Engineer: How does a small protein grip a greasy, methionine-rich patch while also satisfying the polar groups around its rim? That is the problem posed by this site on a bacterial heme-binding protein.

The target sequence is: MTYDDASNVLNTAIAKANQLNVAVTIAVVDTGGHLLSLARLDSVYGVVDFAIKKAKTAMMFGLDSDIMGNIMNSAEMNSYGMLNSNGGLLTVAGGVVIKDKQGKIIGAIGSSGGTPEQDKEIAATGAKVFSLI

The starting binder, 69 residues long, is: SESLGELAYKYINAPPEERRAIFEQIKKHVRENGKAQPGATYFMLYLLSRQKKLADYRDELRDLAGEVQ

A model of the two together, with the target as the first chain:
Amino acid sequence: MTYDDASNVLNTAIAKANQLNVAVTIAVVDTGGHLLSLARLDSVYGVVDFAIKKAKTAMMFGLDSDIMGNIMNSAEMNSYGMLNSNGGLLTVAGGVVIKDKQGKIIGAIGSSGGTPEQDKEIAATGAKVFSLI
Amino acid sequence: SESLGELAYKYINAPPEERRAIFEQIKKHVRENGKAQPGATYFMLYLLSRQKKLADYRDELRDLAGEVQ
Repeated sequence: MTYDDASNVLNTAIAKANQLNVAVTIAVVDTGGHLLSLARLDSVYGVVDFAIKKAKTAMMFGLDSDIMGNIMNSAEMNSYGMLNSNGGLLTVAGGVVIKDKQGKIIGAIGSSGGTPEQDKEIAATGAKVFSLI
Repeated sequence: SESLGELAYKYINAPPEERRAIFEQIKKHVRENGKAQPGATYFMLYLLSRQKKLADYRDELRDLAGEVQ
């Protein structure tokens, strides 16, 4: 995924966040989990890191961050220690994998600062940009 | 093609009669792709081995995790 691709993803997610009138941070990462683009829409500073971690978590597992959270929650309780691995994982709603038209994962997007449902909707809207072209 | 995360989620939610077939898909994915992301692969196989409903597969999941090293 190029920077121009990430900008299209980011701008589409920003439009959704503006429609919802919610102050979020939105982050887009490549297949390596490296930051390509970020917009802080006047969100509180604490959610900047959350948006990045949600995107990285989704990319690492090839799975939306809330679905990864379901897998964590169904495991035995001792599994929670693993959340501190890999620079810190965040397995809550708002991280979404980005797929191309062939279904290949090309990156991920994270949103934080809204409700879980709003963050998921913002991220998912941005992630759909390649399905629309 | 499905990611390991997607296969794992499908596996956890599968009825018992489908679990063997999905496990074979997981083995194929791990053997083809696991060394490219060994940390993520090990992490997921560990979590699958901790699922109570998959207890009959625990030893096979541990063996598969050993192949990623």

Analyst: Every structure and binding outcome here comes from computation, and none from experiment. In the starting model, the binder's third helix lays F43, M44 and L47 on a patch formed by target F61, M68, I71, M72, M82 and L89. Binder S3, G5 and E6 make polar contacts from near the start of the chain, and R50 and Q51 make others from the end of that helix.

Engineer: The first trial is Y46->F, in the third helix. Does this variant bind more tightly than the starting design?

Analyst: No, it is predicted to bind about as tightly. The ring still rests on target M82 and now reaches M77, so the tyrosine hydroxyl seems dispensable. A tie leaves the best design so far unchanged.

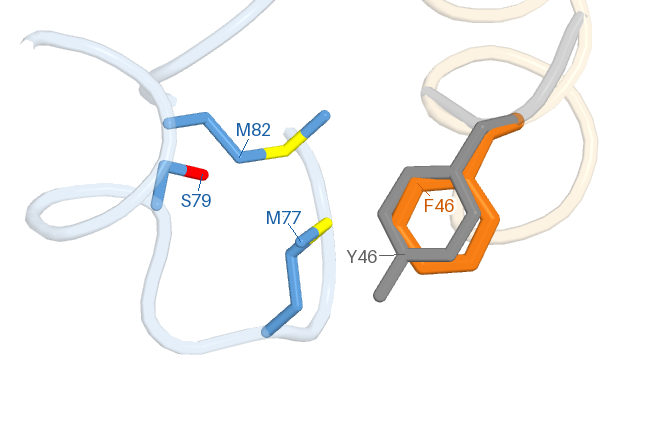
Binder Y46->F beside target M77, S79 and M82, with the old side chain gray, the new one orange and target residues blue. In every panel, a dashed line is a polar contact in that particular model; only those that persist from model to model count as bonds in the text.

Engineer: Would P38->K, early in the third helix, be expected to raise or lower binding?

Analyst: Neither; predicted binding stays about level. Proline and lysine both lack a lasting contact with the target here, which may be why the added charge matters little.

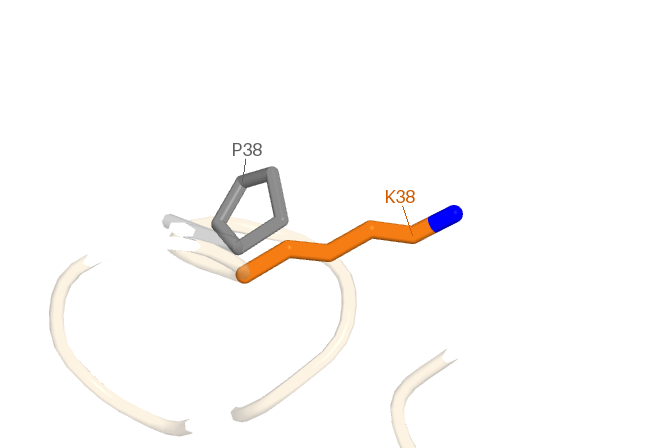
Binder P38->K, with no target residue near enough to be drawn.

Engineer: True or false: I12->L, in the first helix, would outperform the best design so far.

Analyst: False, the two are predicted to tie. Either side chain leans on target I71, suggesting that this hydrophobic contact tolerates a change in branching.

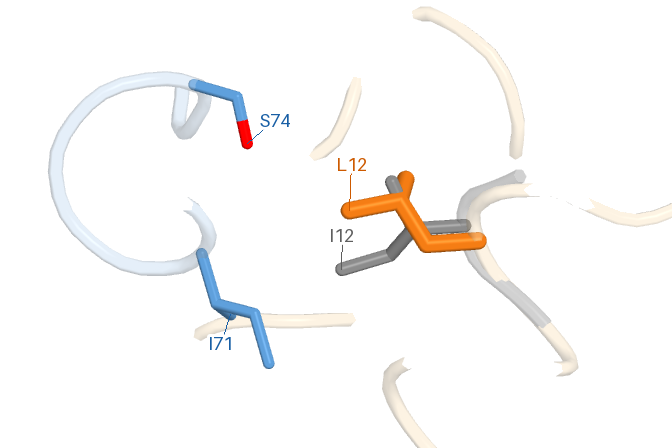
Binder I12->L beside target I71 and S74.

Engineer: Would you keep or drop A40->I, in the third helix?

Analyst: Either way, predicted binding hardly shifts, so alanine stays. Isoleucine holds on to target M60 and adds F61, but binder F43 loses target M68 and L89, and binder M44 loses target I71. The gains and losses may cancel.

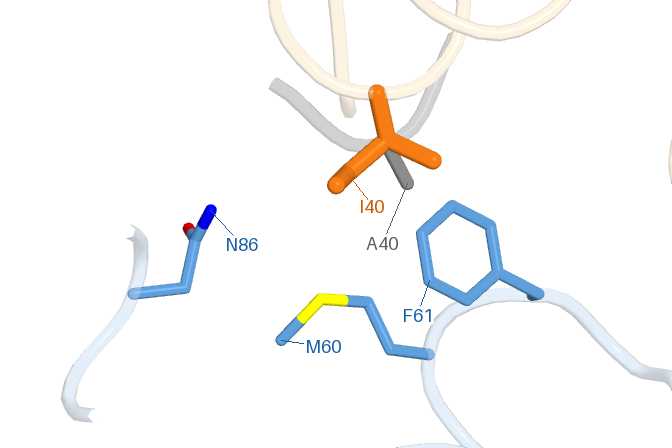
Binder A40->I beside target M60, F61 and N86.

Engineer: After G5->E and E6->D together, in the first helix, does binding go down?

Analyst: Yes, predicted binding falls sharply, and the variant has no reliable docked position. Binder G5 previously makes a backbone hydrogen bond with target F61, and binder E6 a salt bridge with target K99. A side chain at position 5 may obstruct that close approach, while the shorter aspartate may struggle to reach the lysine. This trial cannot separate the two.

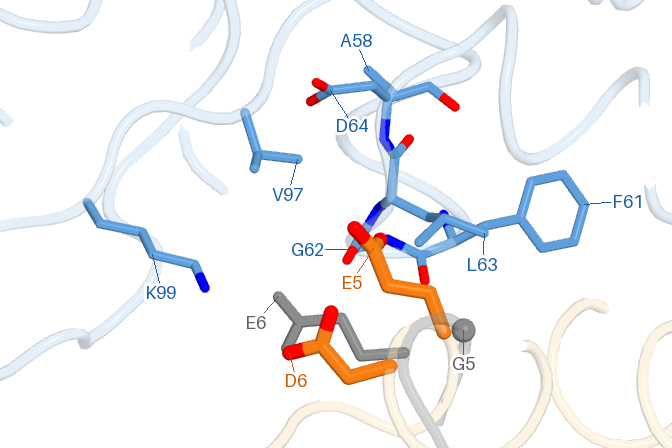
Binder G5->E and E6->D, laid onto the earlier design's pose, near target F61, G62, D64 and K99.

Engineer: The next trial pairs L4->I, near the start of the chain, with G39->S in the third helix. Does it bind more tightly?

Analyst: Yes, more tightly by prediction, and both substitutions carry forward. Binder I4 grazes target F61, where leucine has no lasting contact. Binder S39 brushes target N86 as well as the M60 that glycine already skims, and binder A40 gains target F61. These light contacts do not clearly explain the gain, and neither substitution can be credited alone.

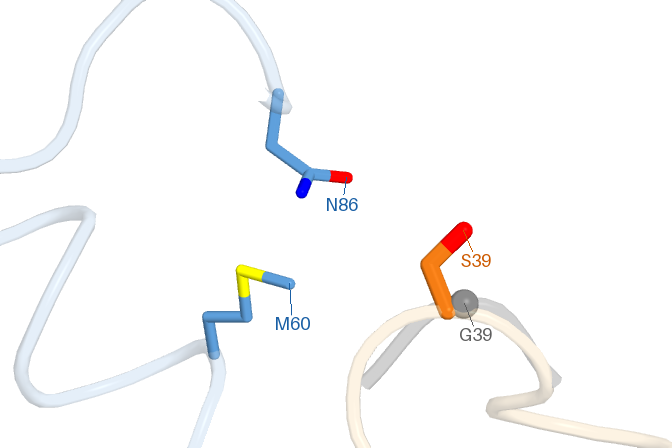
Binder G39->S beside target M60 and N86.

Engineer: Would Q37->K, in the loop before the third helix, together with Y46->E raise or lower binding?

Analyst: Neither; it is expected to stay about the same, so the pair is left behind. Binder position 37 has no persistent target contact in either form. Glutamate at 46 retains target M82 but gives up M77. Elsewhere, binder S39 gains a hydrogen bond to target N86, while binder F43 and M44 lose some packing.

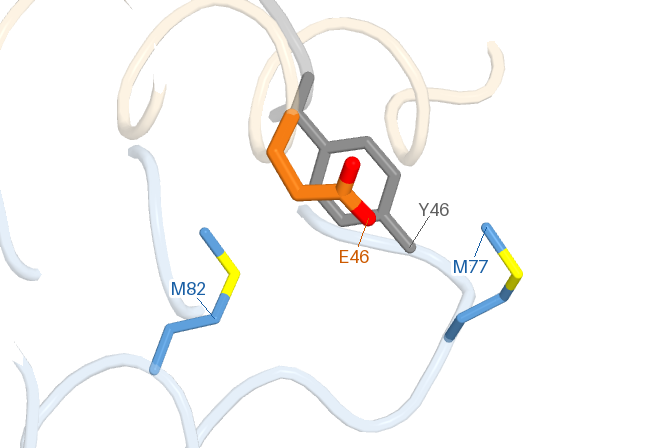
Binder Y46->E beside target M77 and M82.

Engineer: True or false: R50->F, at the end of the third helix, would outperform the best design so far.

Analyst: False, it is predicted to underperform. Phenylalanine preserves the packing against target E76 and M77 and the backbone-to-backbone hydrogen bond with E76. It cannot replace the hydrogen bond from the arginine side chain to that target residue's backbone, a plausible cause of the decline.

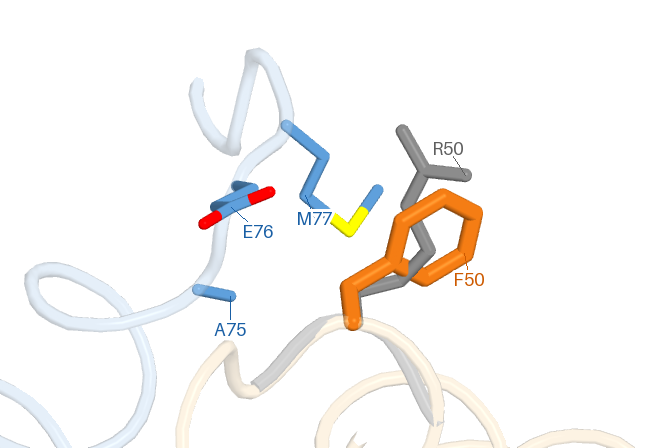
Binder R50->F beside target A75, E76 and M77.

Engineer: Would you keep or drop a variant with F43->Y in the third helix and R58->N in the fourth?

Analyst: Drop it; predicted binding suffers. Binder F43 nestles among target F61, M68, M72, M82 and L89, whereas tyrosine meets only M82 and S85. A hydroxyl is costly to bury among nonpolar groups and may displace the ring. Binder position 58 has no stable contact before or after, so tyrosine is the likelier cause, though it is not isolated.

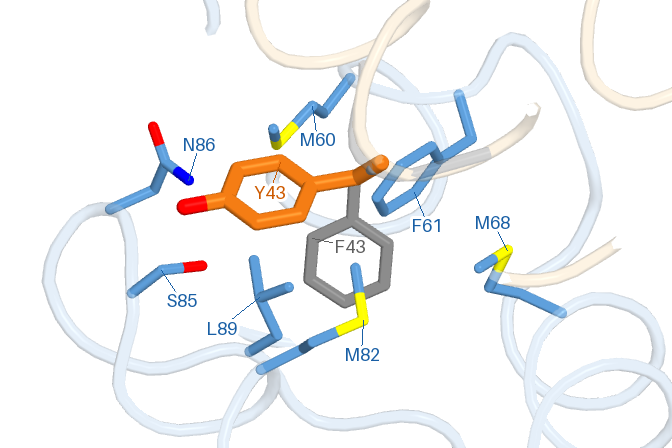
Binder F43->Y among target F61, M68, M82, S85 and L89.

Engineer: Does binding go down after M44->R, in the middle of the third helix?

Analyst: Yes, it is predicted to drop steeply, with no dependable placement on the target. The binder's methionine lies against target M68 and I71. Arginine would bring a charge onto this nonpolar surface, probably shedding water without finding a partner in return.

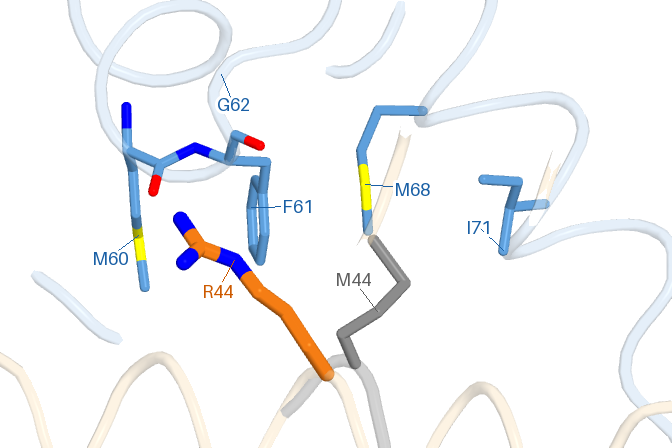
Binder M44->R, laid onto the earlier design's pose, near target F61, M68 and I71.

Engineer: Does Y46->E on its own bind more tightly than the best design so far?

Analyst: Yes, it is modelled to bind more tightly, and it carries forward. Glutamate again retains target M82 and releases M77. Binder R50 trades its side-chain bond to the target E76 backbone for one to target S79 and settles against M82, while binder S3 adds a bond to the backbone of target F61. The glutamate may help position that arginine, one helical turn away. The earlier tie suggests that Q37->K offsets the benefit, though no direct contact explains how.

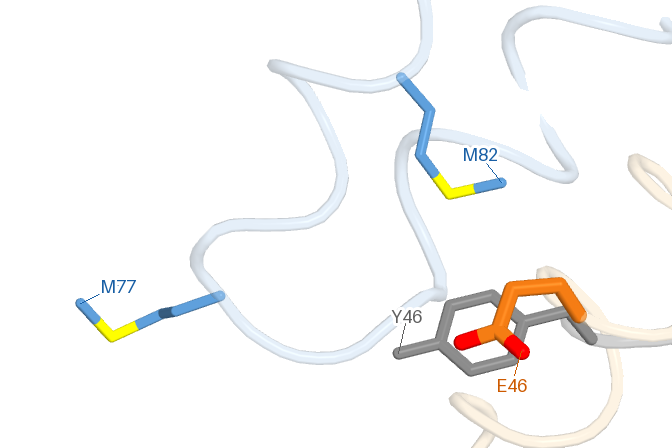
Binder Y46->E beside target M77 and M82.

Engineer: Would F43->M be expected to raise or lower binding?

Analyst: Lower it, by a large predicted margin. Methionine still reaches target F61, M82 and L89 but loses M68 and M72. Being hydrophobic is apparently not enough: alongside the tyrosine result, this suggests a pocket suited to a broad, fully nonpolar ring.

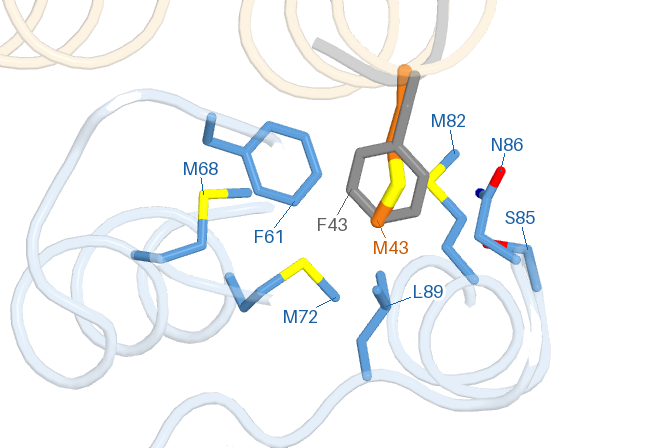
Binder F43->M among target F61, M68, M72, M82 and L89.

Engineer: True or false: A40->F with E46->N, both in the third helix, would outperform the best design so far.

Analyst: False, it is predicted to do far worse, and no convincing bound arrangement emerges. Binder A40 sits against target M60 and F61, where isoleucine is tolerated but a phenyl ring may be too bulky. Asparagine also replaces the binder glutamate resting on target M82, so either substitution could contribute.

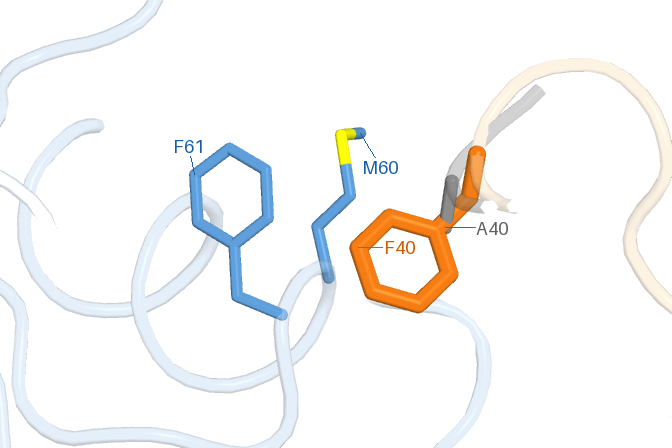
Binder A40->F beside target M60 and F61.

Engineer: Would you keep or drop S3->Q, in the loop before the first helix?

Analyst: Drop it; computed binding suffers badly. The binder's serine hydrogen-bonds to the backbone of target F61 and G62. Glutamine touches target G62 and I105 but forms neither bond. Although polar, it is probably too long to put its bonding groups in the same place.

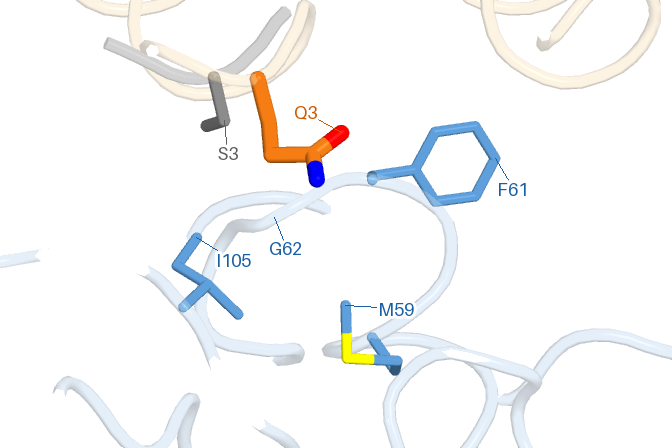
Binder S3->Q beside target M59, F61, G62 and I105.

Engineer: After L47->Y, in the third helix, does binding go down?

Analyst: Yes, the predicted loss is large, and the variant cannot be placed with confidence. Binder L47 fits against target I71, M72 and M82. Tyrosine adds both bulk and a hydroxyl, either of which may disrupt that nonpolar fit.

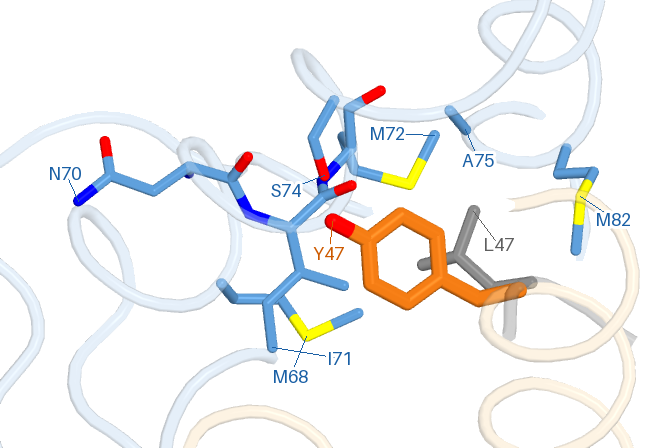
Binder L47->Y, laid onto the earlier design's pose, near target M68, I71, M72 and M82.

Engineer: Does K52->P, in the loop after the third helix, give tighter binding?

Analyst: Yes, tighter binding is predicted, and the proline is retained. The contact moves from target E76, against lysine, to target A75, against proline. Proline restricts the backbone, so it may steady the loop while offering a small nonpolar face to that alanine.

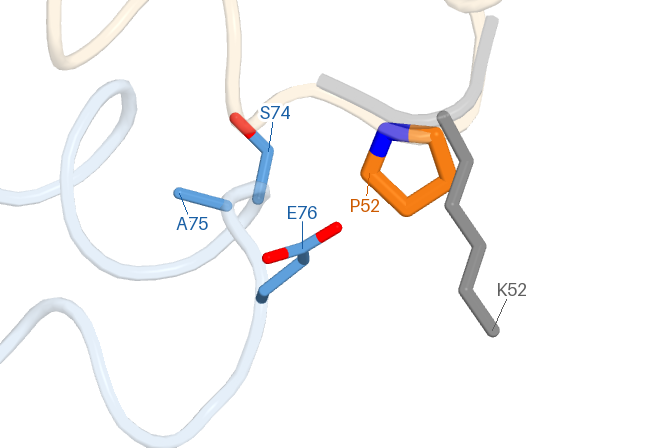
Binder K52->P beside target S74, A75 and E76.

Engineer: Would S3->L with E46->L raise or lower binding?

Analyst: Lower it, according to the prediction. Binder L3 touches target G62 and I105 but, like glutamine, forfeits serine's bonds to the target backbone. Binder L46 only skims target M82. The lost hydrogen bonds are a plausible cause, but each substitution's share is unknown.

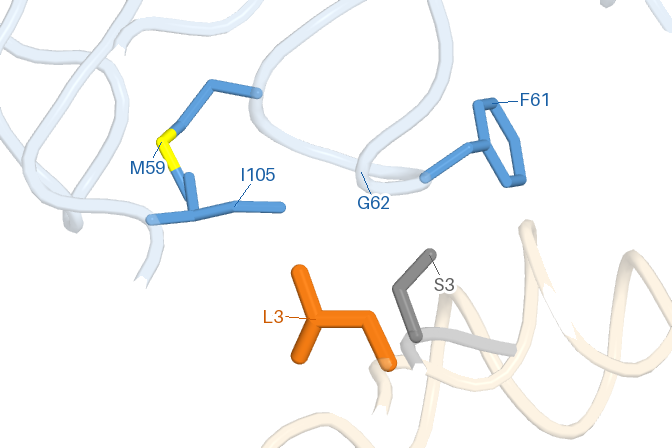
Binder S3->L beside target M59, F61, G62 and I105.

Engineer: True or false: R50->F, now with binder E46 and P52 in place, would outperform the best design so far.

Analyst: False, it is again expected to underperform. Here arginine lies against target E76 and M82 and hydrogen-bonds to N78. Phenylalanine keeps the backbone bond with target E76 and meets S79 and M82, but loses the bond to N78. In both settings, packing seems unable to make up for a side-chain hydrogen bond.

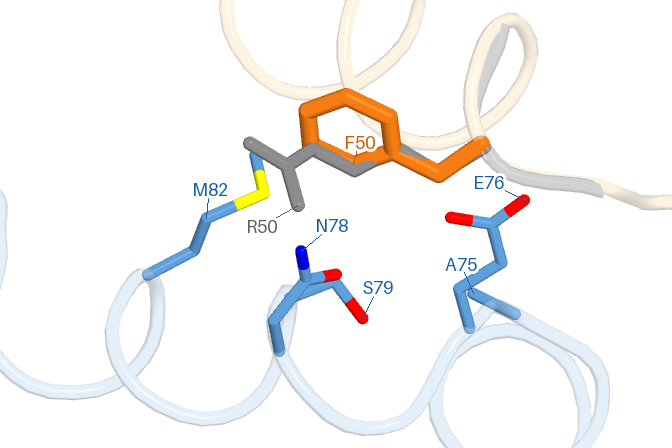
Binder R50->F beside target E76, N78, S79 and M82.

Engineer: Which design is best overall?

Analyst: The one carrying L4->I, G39->S, Y46->E and K52->P. It is predicted to bind far better than the start, with a confidently modelled interface that also includes a salt bridge from binder R58 to target E76.

Its sequence is: SESIGELAYKYINAPPEERRAIFEQIKKHVRENGKAQPSATYFMLELLSRQPKLADYRDELRDLAGEVQ

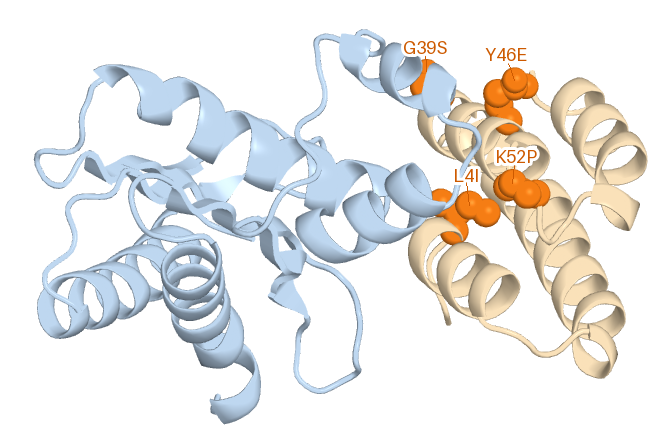
The whole final complex, with the target pale blue, the binder pale orange and side chains that differ from the start as orange spheres.

Engineer: What does this target want from a binder?

Analyst: The predictions favor a closely fitted nonpolar core, with binder F43, M44 and L47 against the target's methionine-rich patch. Around it, they favor a short hydrogen-bonding serine at binder position 3, glutamate at 46, a hydrogen-bonding arginine at 50 and proline at 52. Binder G5 with E6, and I4 with S39, are supported only as pairs. Binder position 12 accepts isoleucine or leucine, and position 40 alanine or isoleucine.

They disfavor arginine at binder position 44, tyrosine at 47, methionine at 43, and side chains at 3 or 50 that sacrifice hydrogen bonds. Tyrosine at 43 and phenylalanine at 40 also look risky, though each appears only alongside another substitution.